Target, the DUF6455 domain-containing protein of Roseisalinus antarcticus (possibly one domain of it): MPHYWLTLAMSKRLGADLATAWDDGTLDAETWACTVTECRKCSRPGACRKWLARPQHDMTPPAYCRNAAFLLDLATRQPGGTVAA

Starting antibody Fv: VH: DVQLQESGPSLVKPSQTLSLTCSVTGDSVTNNAWSWIRKFPGNRLEYMGYVDSKGNTYYNPSLKSRISITRDTSKNQYYLDLNSVTTEDTATYYCANFSGGYWGQGTLVTVSA VL: DIVLTQSPATLSVTPGNSVSLSCRASQSVRYYFHWYQQKSHESPRLLIKAATLRASGIPSRFSGSGSGTDFTLSINSVETEDFGMYFCQQVKNNNRTFGGGTKLEIK

A model of the two together, with the target as the first chain:
């Protein structure tokens, strides 16, 4: 699984709407490339896949996730990001 | 570099409409979501609602059909209208961006006969 | 509706000492949670976003912890400029409810 797919899956789990961020300019090509690069630097991709496979939505983001802070910040800045479900 | 400034009347009579303007500089009103919040006497904060980058709105159910939030993209402003006010609507009114990182200075609105 | 309960209502501290402020949500808000400071005659100032992330320009003596229902704002070595009101806010649903506040005052 390519690292950009892990990044996308984590964004969904944390409630960050990347399509909206792209449309409003919060996420551009440079920021996306940096985000994927952070995921490539992760030493725990196997643990990440296992965490993402669990069905629980209230779980604490993994401490090892280099993108968790960015994705949570993005999610909390977006109207309807977490309440859509 | 983002700045918000509330303007409008400081005194409104009961049953009238409270109308406030927030002027935004340093960002476009279409690039973000924008909020109205008020602080009652006694230090209670209430989130009133927002308008998002597409012009969609959310209103706190406690305010129901009394509230309207609109924007004017050519003036880079957004507005609060609160209908049928009572003395219980006396508060300091703030405009803020959605994330809460930038706030106006606040404007005290007194509702009194 | 989500209710946020802050405690204590008032906290007296001598400058240089450390304090913790509590906020409890009536249901889980996960990490969709902010802390604000408001000094006399000022607008609220965002301190902590997403439960644990310091906002831009916030000194490192401020830290946030917790998730779900129980949240703590910690201030290490309180300085004289830190006195004022502190509010929590849930941002899980669009009501974006604030807590009732904690007053931090000089002992």
């Amino acid at each position: 699984m390519p690292h950009y797919w892990l990044t996308l899956a984590m964004s969904k789990r944390l409630g960050a709407d990347l399509a909206t961020a792209w449309d409003d300019g919060t996420l551009d090509a440079e920021t996306w490339a940096c985000t994927v690069t952070e995921c490539r630097k992760c030493s725990r991709p196997g643990a990440c896949r296992k965490w993402l496979a669990r069905p629980q939505h209230d779980m604490t983001p993994p401490a090892y996730c280099r993108n968790a802070a960015f994705l949570l910040d993005l999610a909390t800045r977006q109207p309807g990001g977490t309440v859509a479900a | 570099d983002v700045q918000l400034q509330e303007s409008g009347p400081s005194l409104v009579k009961p049953s009238q409409t409270l109308s406030l303007t927030c002027s935004v500089t340093g960002d476009s009103v279409t690039n973000n979501a924008w909020s109205w919040i008020r602080k009652f006497p006694g230090n209670r904060l209430e989130y009133m609602g927002y308008v998002d980058s597409k012009g969609n709105t959310y209103y706190n159910p406690s305010l129901k059909s009394r509230i309207s939030i609109t924007r004017d993209t050519s003036k880079n402003q957004y507005y609060l209208d609160l209908n049928s006010v009572t003395t219980e609507d006396t508060a300091t009114y703030y405009c803020a961006n959605f994330s809460g990182g930038y706030w106006g200075q606040g404007t005290l609105v007194t509702v009194s006969a | 509706d989500i209710v946020l309960t802050q405690s204590p209502a008032t906290l007296s501290v001598t400058p240089g000492n450390s304090v913790s402020l509590s906020c409890r949500a009536s249901q889980s808000v996960r990490y969709y949670f902010h802390w604000y400071q408001q000094k006399s005659h000022e607008s609220p100032r965002l301190l902590i976003k997403a439960a644990t992330l310091r906002a831009s320009g916030i000194p490192s003596r401020f830290s946030g912890s917790g998730s779900g229902t129980d949240f703590t704002l910690s201030i290490n070595s309180v300085e004289t400029e830190d006195f004022g009101m502190y509010f929590c806010q849930q941002v899980k649903n669009n009501n974006r409810t604030f807590g009732g506040g904690t007053k931090l005052e000089i002992k």

Binder residues carry the prefix H: or L: and are numbered sequentially along each chain; unprefixed residues belong to the target. All structures and binding effects were predicted, not measured, and could be mistaken.

The site centred on the target's helical stretch from Ala69 to Arg77 and the loop after it. The light chain initially covered Ala69, Leu72, Thr76 and Thr82, with a salt bridge from L:Lys49 to Asp73, while the heavy chain gathered around Pro79. The starting Fv served as the first working design.

## Design 1

Introduced together, H:N31S, L:Y32L and L:N93G impaired predicted binding, and the model could not place the variant reliably. Both asparagines had been peripheral, whereas L:Tyr32 had packed against Thr76 and Thr82 and hydrogen-bonded to the Leu14 backbone. Losing its broad ring was a plausible cause, though not an isolated one.

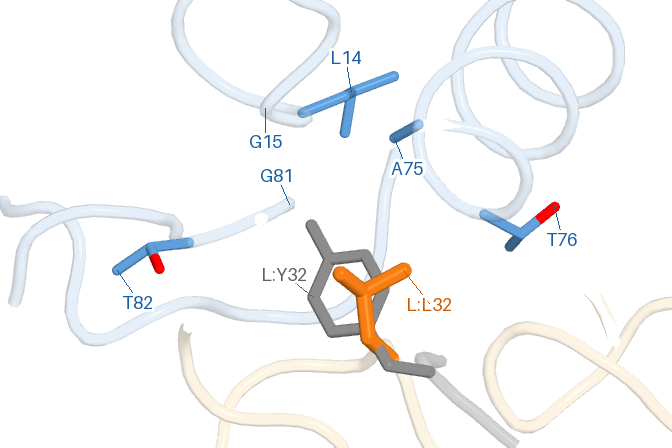
L:Y32L beside Leu14, Thr76 and Thr82, with the old side chain gray, the new one orange and target residues blue. Only one of the repeated predictions is pictured each time, with dashes for its possible hydrogen bonds; some don't hold up in repeat predictions, and the text doesn't count them.

## Design 2

Engineered into the working design, H:F98I and L:K92R loosened modelled binding. No dependable pose emerged. H:Phe98 had lain against Arg77, Gln78 and Pro79, a stretch that branched isoleucine might cover less well than a flat ring. L:Lys92 had bonded to Thr82 through its backbone, which arginine could in principle also do.

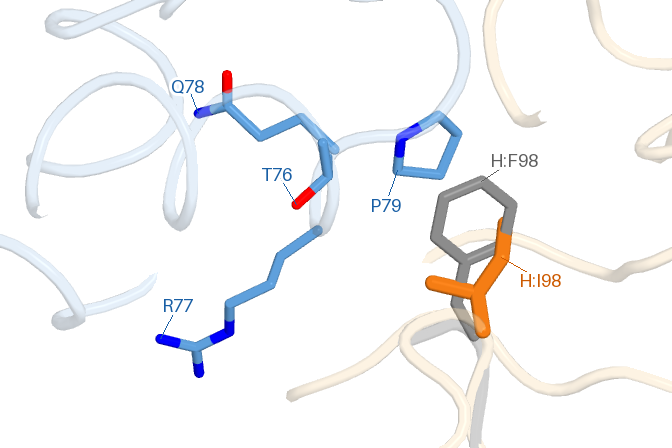
H:F98I, laid onto the earlier pose, near Arg77, Gln78 and Pro79.

## Design 3

Applied to the working design, H:F98E and L:Y31L were predicted to disfavor binding. The arrangement of the complex became uncertain. Glutamate might have seemed a partner for Arg77, but it put a charge where a ring had packed, probably at a cost in desolvation. The effect of changing L:Tyr31, which had touched Pro61 and Leu72, could not be separated.

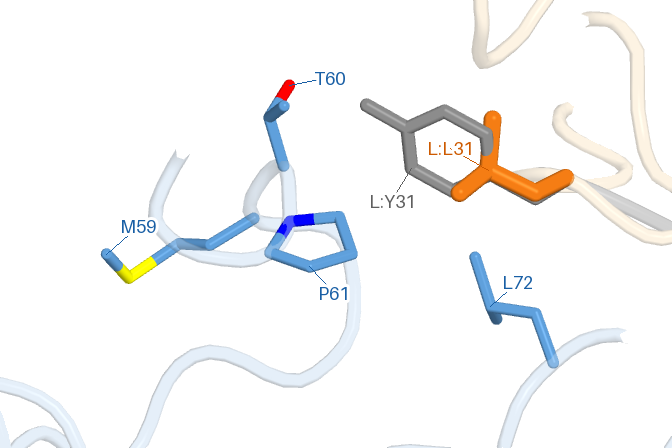
L:Y31L, laid onto the earlier pose, near Pro61 and Leu72.

## Design 4

When introduced, H:F98Q and L:S28A impaired computed binding, again leaving no trustworthy pose. L:Ser28 had only grazed Asp58, so suspicion fell on H:Phe98. Even an uncharged polar side chain seemed a poor replacement for its ring.

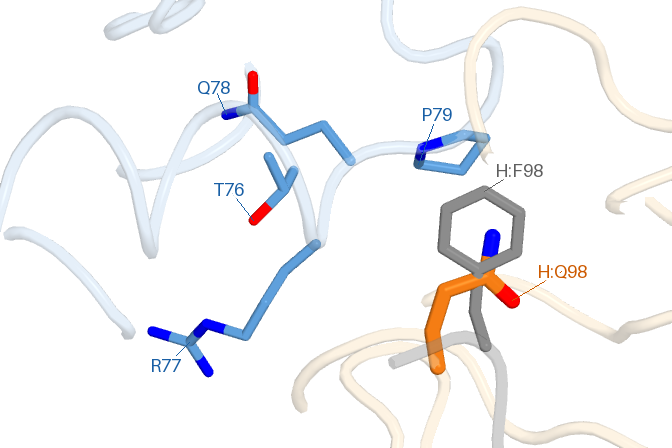
H:F98Q beside Arg77, Gln78 and Pro79.

## Design 5

Engineered in together, L:Y31V and L:Y32F tightened predicted binding. L:Val31 kept Leu72 but gave up Pro61. L:Phe32 kept Thr82 but lost Thr76 and, lacking a hydroxyl, the bond to Leu14. L:Lys49 also stopped packing against Asp73. These losses did not explain the gain, but they suggested that neither tyrosine hydroxyl was needed. This became the working design.

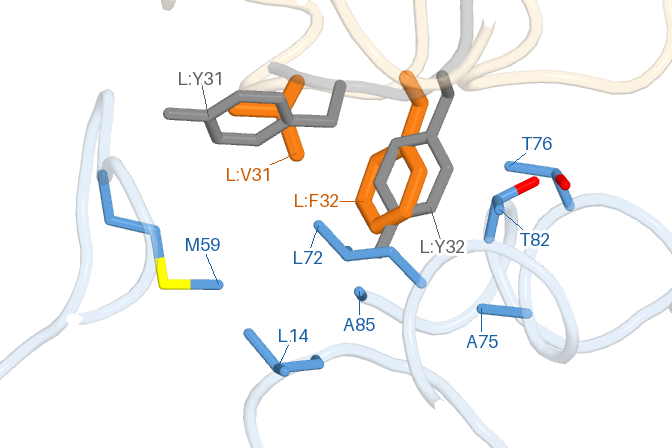
L:Y31V and L:Y32F near Leu14, Leu72, Thr76 and Thr82.

## Design 6

Applied together, H:A33M, H:F98R and L:F32T strongly disfavored modelled binding. No reliable complex was obtained, and each substitution offered a possible reason. Methionine added bulk where H:Ala33 had already met Pro79, arginine brought like charge toward Arg77, and threonine removed the ring that had rested on Thr82.

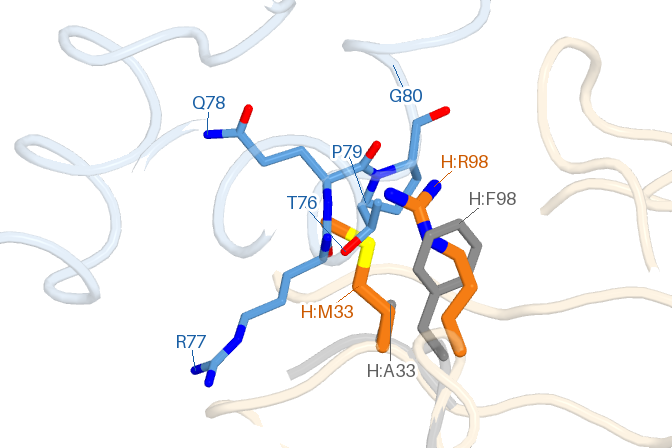
H:F98R and H:A33M, laid onto the earlier pose, around Arg77 and Pro79.

## Design 7

Introduced into the binder, H:D52Y and H:S99Q improved predicted binding. H:Asp52 had only brushed Pro79, whereas tyrosine packed against it, a common pairing of aromatic and proline rings. H:Ser99 had scarcely reached Thr76 and Arg77. The longer glutamine packed on both and hydrogen-bonded to Thr76 and Asp73, including the Asp73 backbone. Either could have supplied the gain, and both were carried forward.

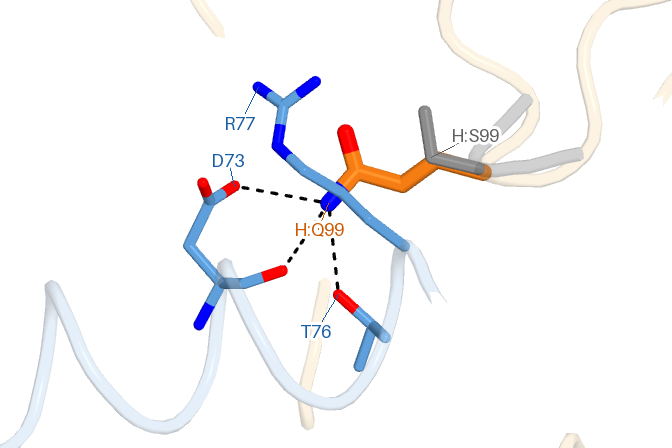
H:S99Q beside Asp73, Thr76 and Arg77.

## Design 8

Engineered into the working design, L:R30G and L:L53Q greatly loosened computed binding. L:Arg30 had packed on Gln56, while glycine merely skimmed Met59. L:Gln53 still met Ala69, but offered a polar amide to a methyl group. Elsewhere, H:Tyr52 gained a hydrogen bond to Asp24 and L:Phe32 reached Ala75 and Thr76, while H:Gln99 lost its packing on Thr76 and L:Ala50 lost Leu72. The new contacts apparently failed to compensate.

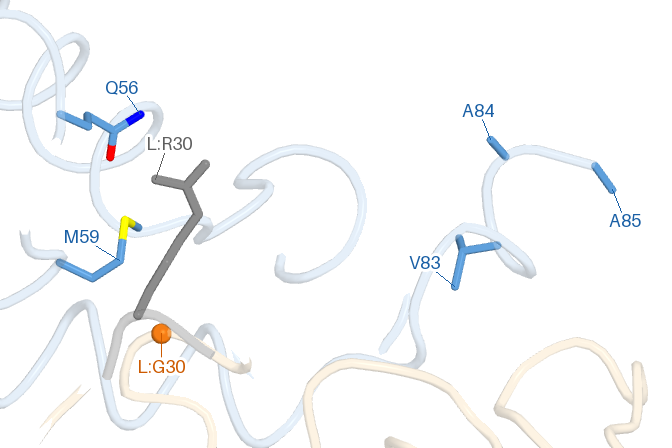
L:R30G near Gln56 and Met59.

## Design 9

Applied as a pair, H:F98A and L:R30K were predicted to disfavor binding sharply, and no credible pose remained. Lysine conserved the charge of L:Arg30, though not its guanidinium group. Alanine removed the whole ring facing Arg77 through Pro79 and was the likelier culprit.

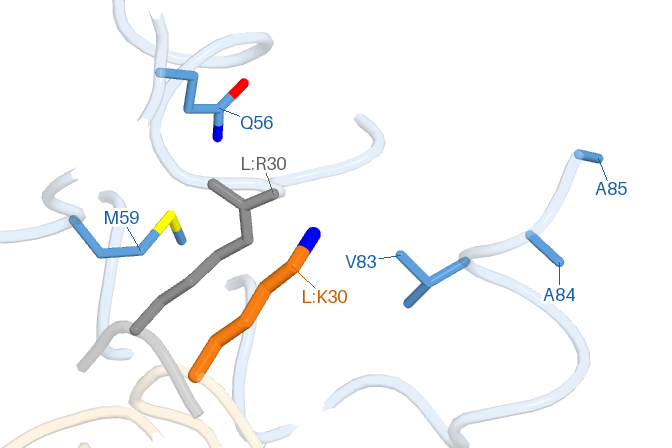
L:R30K near Gln56, Met59 and Ala84.

## Design 10

When introduced, H:Y52E, L:L53D and L:V91T severely impaired predicted binding. The binder could not be positioned with confidence. Carboxylates replaced side chains that had packed on nonpolar Pro79 and Ala69, and L:Asp53 may also have been repelled by Asp73. L:Val91 had made only marginal contact with Thr82.

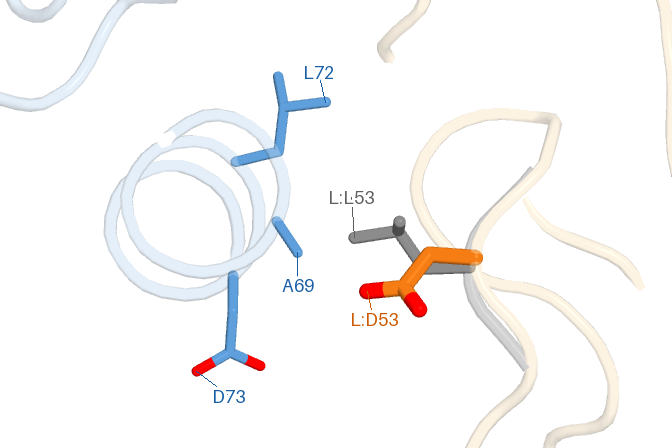
L:L53D, laid onto the earlier pose, near Ala69, Leu72 and Asp73.

## Design 11

Engineered in together, H:Y52I and L:L53I markedly loosened modelled binding, without a dependable pose. Exchanging leucine for isoleucine preserved nonpolar character opposite Ala69. The larger change was the loss of the H:Tyr52 ring, suggesting that hydrophobicity alone did not satisfy Pro79.

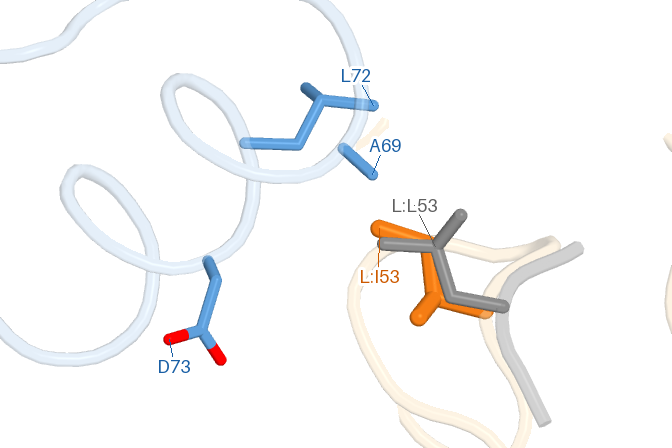
L:L53I beside Ala69, Leu72 and Asp73.

## Design 12

Applied to the working design, L:T52F, L:L53I and L:V91L favored predicted binding. L:Thr52 had made no lasting contact, but phenylalanine reached Thr60, Pro61 and Leu72. L:Ile53 added Leu72 to its contact with Ala69, and L:Leu91 packed on Thr76 while its backbone bonded to Thr82. L:Lys92 traded its own backbone bond for bonds to the Thr82 and Val83 backbones, and L:Phe32 gained Ala85.

Fuller burial of the helix face probably helped, and all three substitutions were kept. Since L:L53I was accommodated here, H:Y52I looked more clearly responsible for the preceding loss.

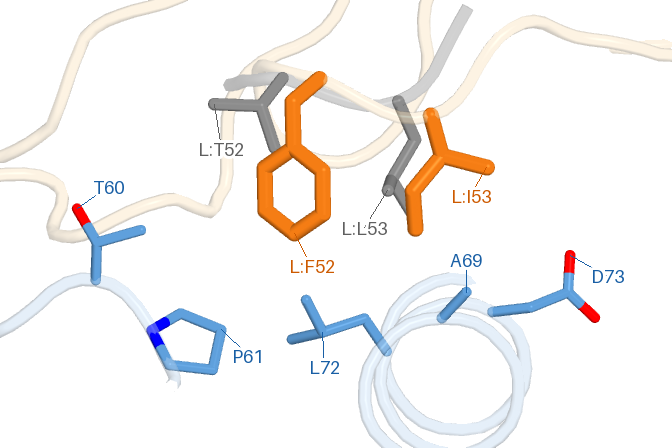
L:T52F and L:L53I around Thr60, Pro61, Ala69 and Leu72.

## Design 13

Introduced together, H:N32K and L:K92G improved computed binding. H:Asn32 had hardly met Asp24, whereas lysine packed against it with a complementary charge, and H:Asn31 joined the contact. L:Gly92 gave up the lysine's bonds to the Thr82, Val83 and Ala85 backbones but paired backbone to backbone with Ala84. L:Arg30 switched its hydrogen bond from the Arg13 backbone to that of Thr82, and L:Phe32 exchanged Ala85 for Leu72. The smaller residue may have let the target's tail settle closer. Both substitutions entered the working design.

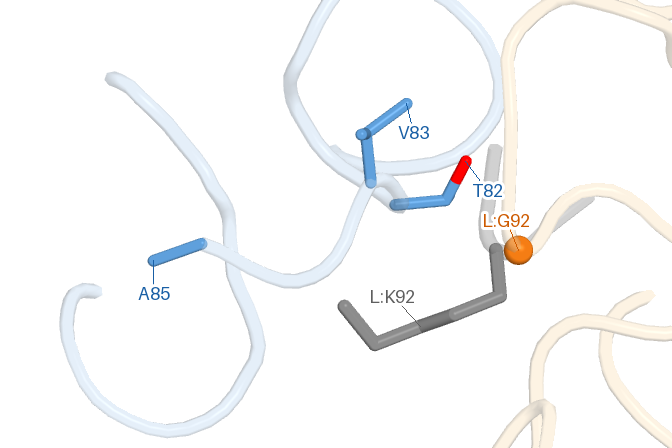
L:K92G beside Thr82, Val83 and Ala85.

## Design 14

Engineered into the working design, H:F98Y and L:G92S left predicted binding essentially unchanged. Tyrosine covered Thr76 through Pro79 as phenylalanine had, and serine retained the backbone bond to Ala84. L:Arg30 gained Ala84, while L:Phe52 lost Pro61. An aromatic ring and a small residue thus seemed sufficient at these positions, but neither substitution was adopted.

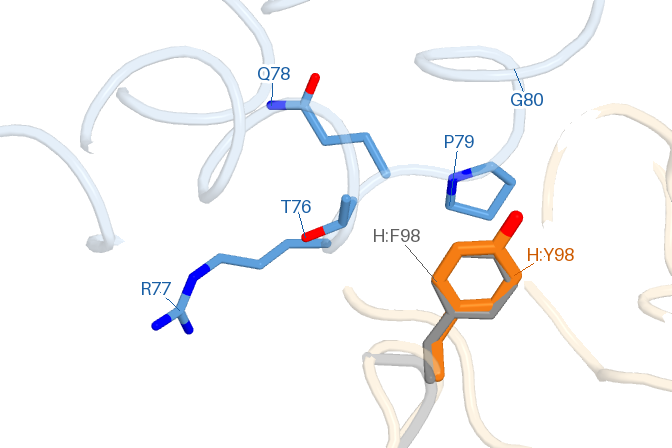
H:F98Y against Thr76, Arg77, Gln78 and Pro79.

## Design 15

Applied together, H:Y50N and L:I53V strongly disfavored modelled binding, and the pose became unreliable. Asparagine removed another ring from Pro79, while valine shortened the side chain spanning Ala69 and Leu72. Either loss of packing could have been responsible.

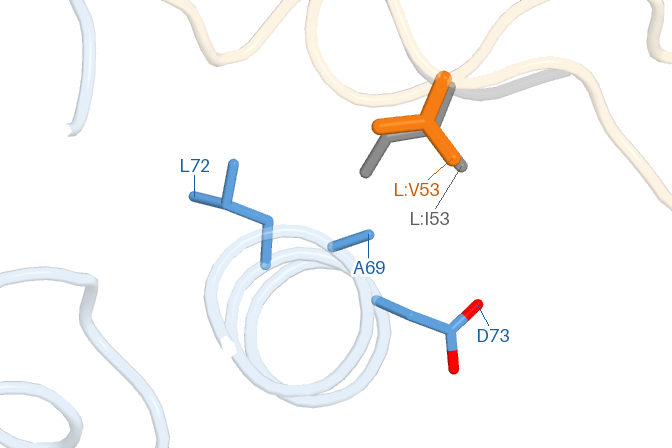
L:I53V, laid onto the earlier pose, near Ala69 and Leu72.

## The final design and the target's preferences

Design 13 was the best overall, with a confidently modelled interface and far better predicted binding than the start. It carried H:N32K, H:D52Y, H:S99Q, L:Y31V, L:Y32F, L:T52F, L:L53I, L:V91L and L:K92G.

Final sequence: VH: DVQLQESGPSLVKPSQTLSLTCSVTGDSVTNKAWSWIRKFPGNRLEYMGYVYSKGNTYYNPSLKSRISITRDTSKNQYYLDLNSVTTEDTATYYCANFQGGYWGQGTLVTVSA VL: DIVLTQSPATLSVTPGNSVSLSCRASQSVRVFFHWYQQKSHESPRLLIKAAFIRASGIPSRFSGSGSGTDFTLSINSVETEDFGMYFCQQLGNNNRTFGGGTKLEIK

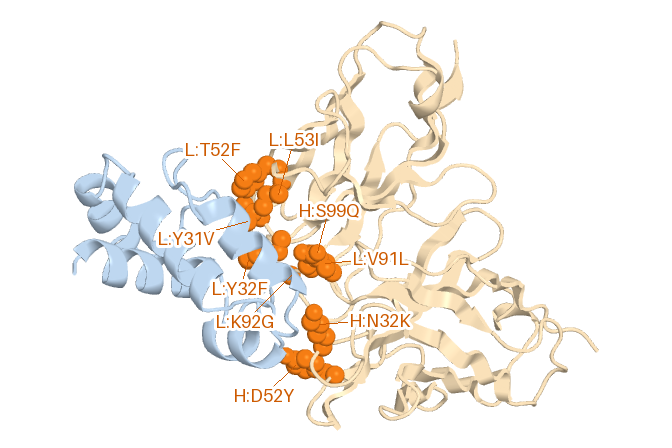
The final complex, with the target pale blue, the binder pale orange and side chains differing from the start as orange spheres.

Because substitutions always came in groups, preferences at single positions remained inferences. The predictions favored aromatic rings around Pro79, from H:Tyr50, H:Tyr52 and phenylalanine or tyrosine at H:98, with small H:Ala33 alongside. They favored nonpolar cover for Ala69, Leu72 and Thr76, supplied by L:Val31, L:Phe32, L:Phe52, L:Ile53 and L:Leu91.

Polar groups were favored where they had partners: H:Gln99 at Asp73 and Thr76, L:Lys49 at Asp73, H:Lys32 near Asp24, and L:Arg30 at the Thr82 backbone. Glycine or serine at L:92 suited backbone pairing with Ala84. The predictions argued against replacing the rings at H:50, H:52, H:98 or L:32 with nonaromatic side chains, and against polar, charged or shorter residues at L:53.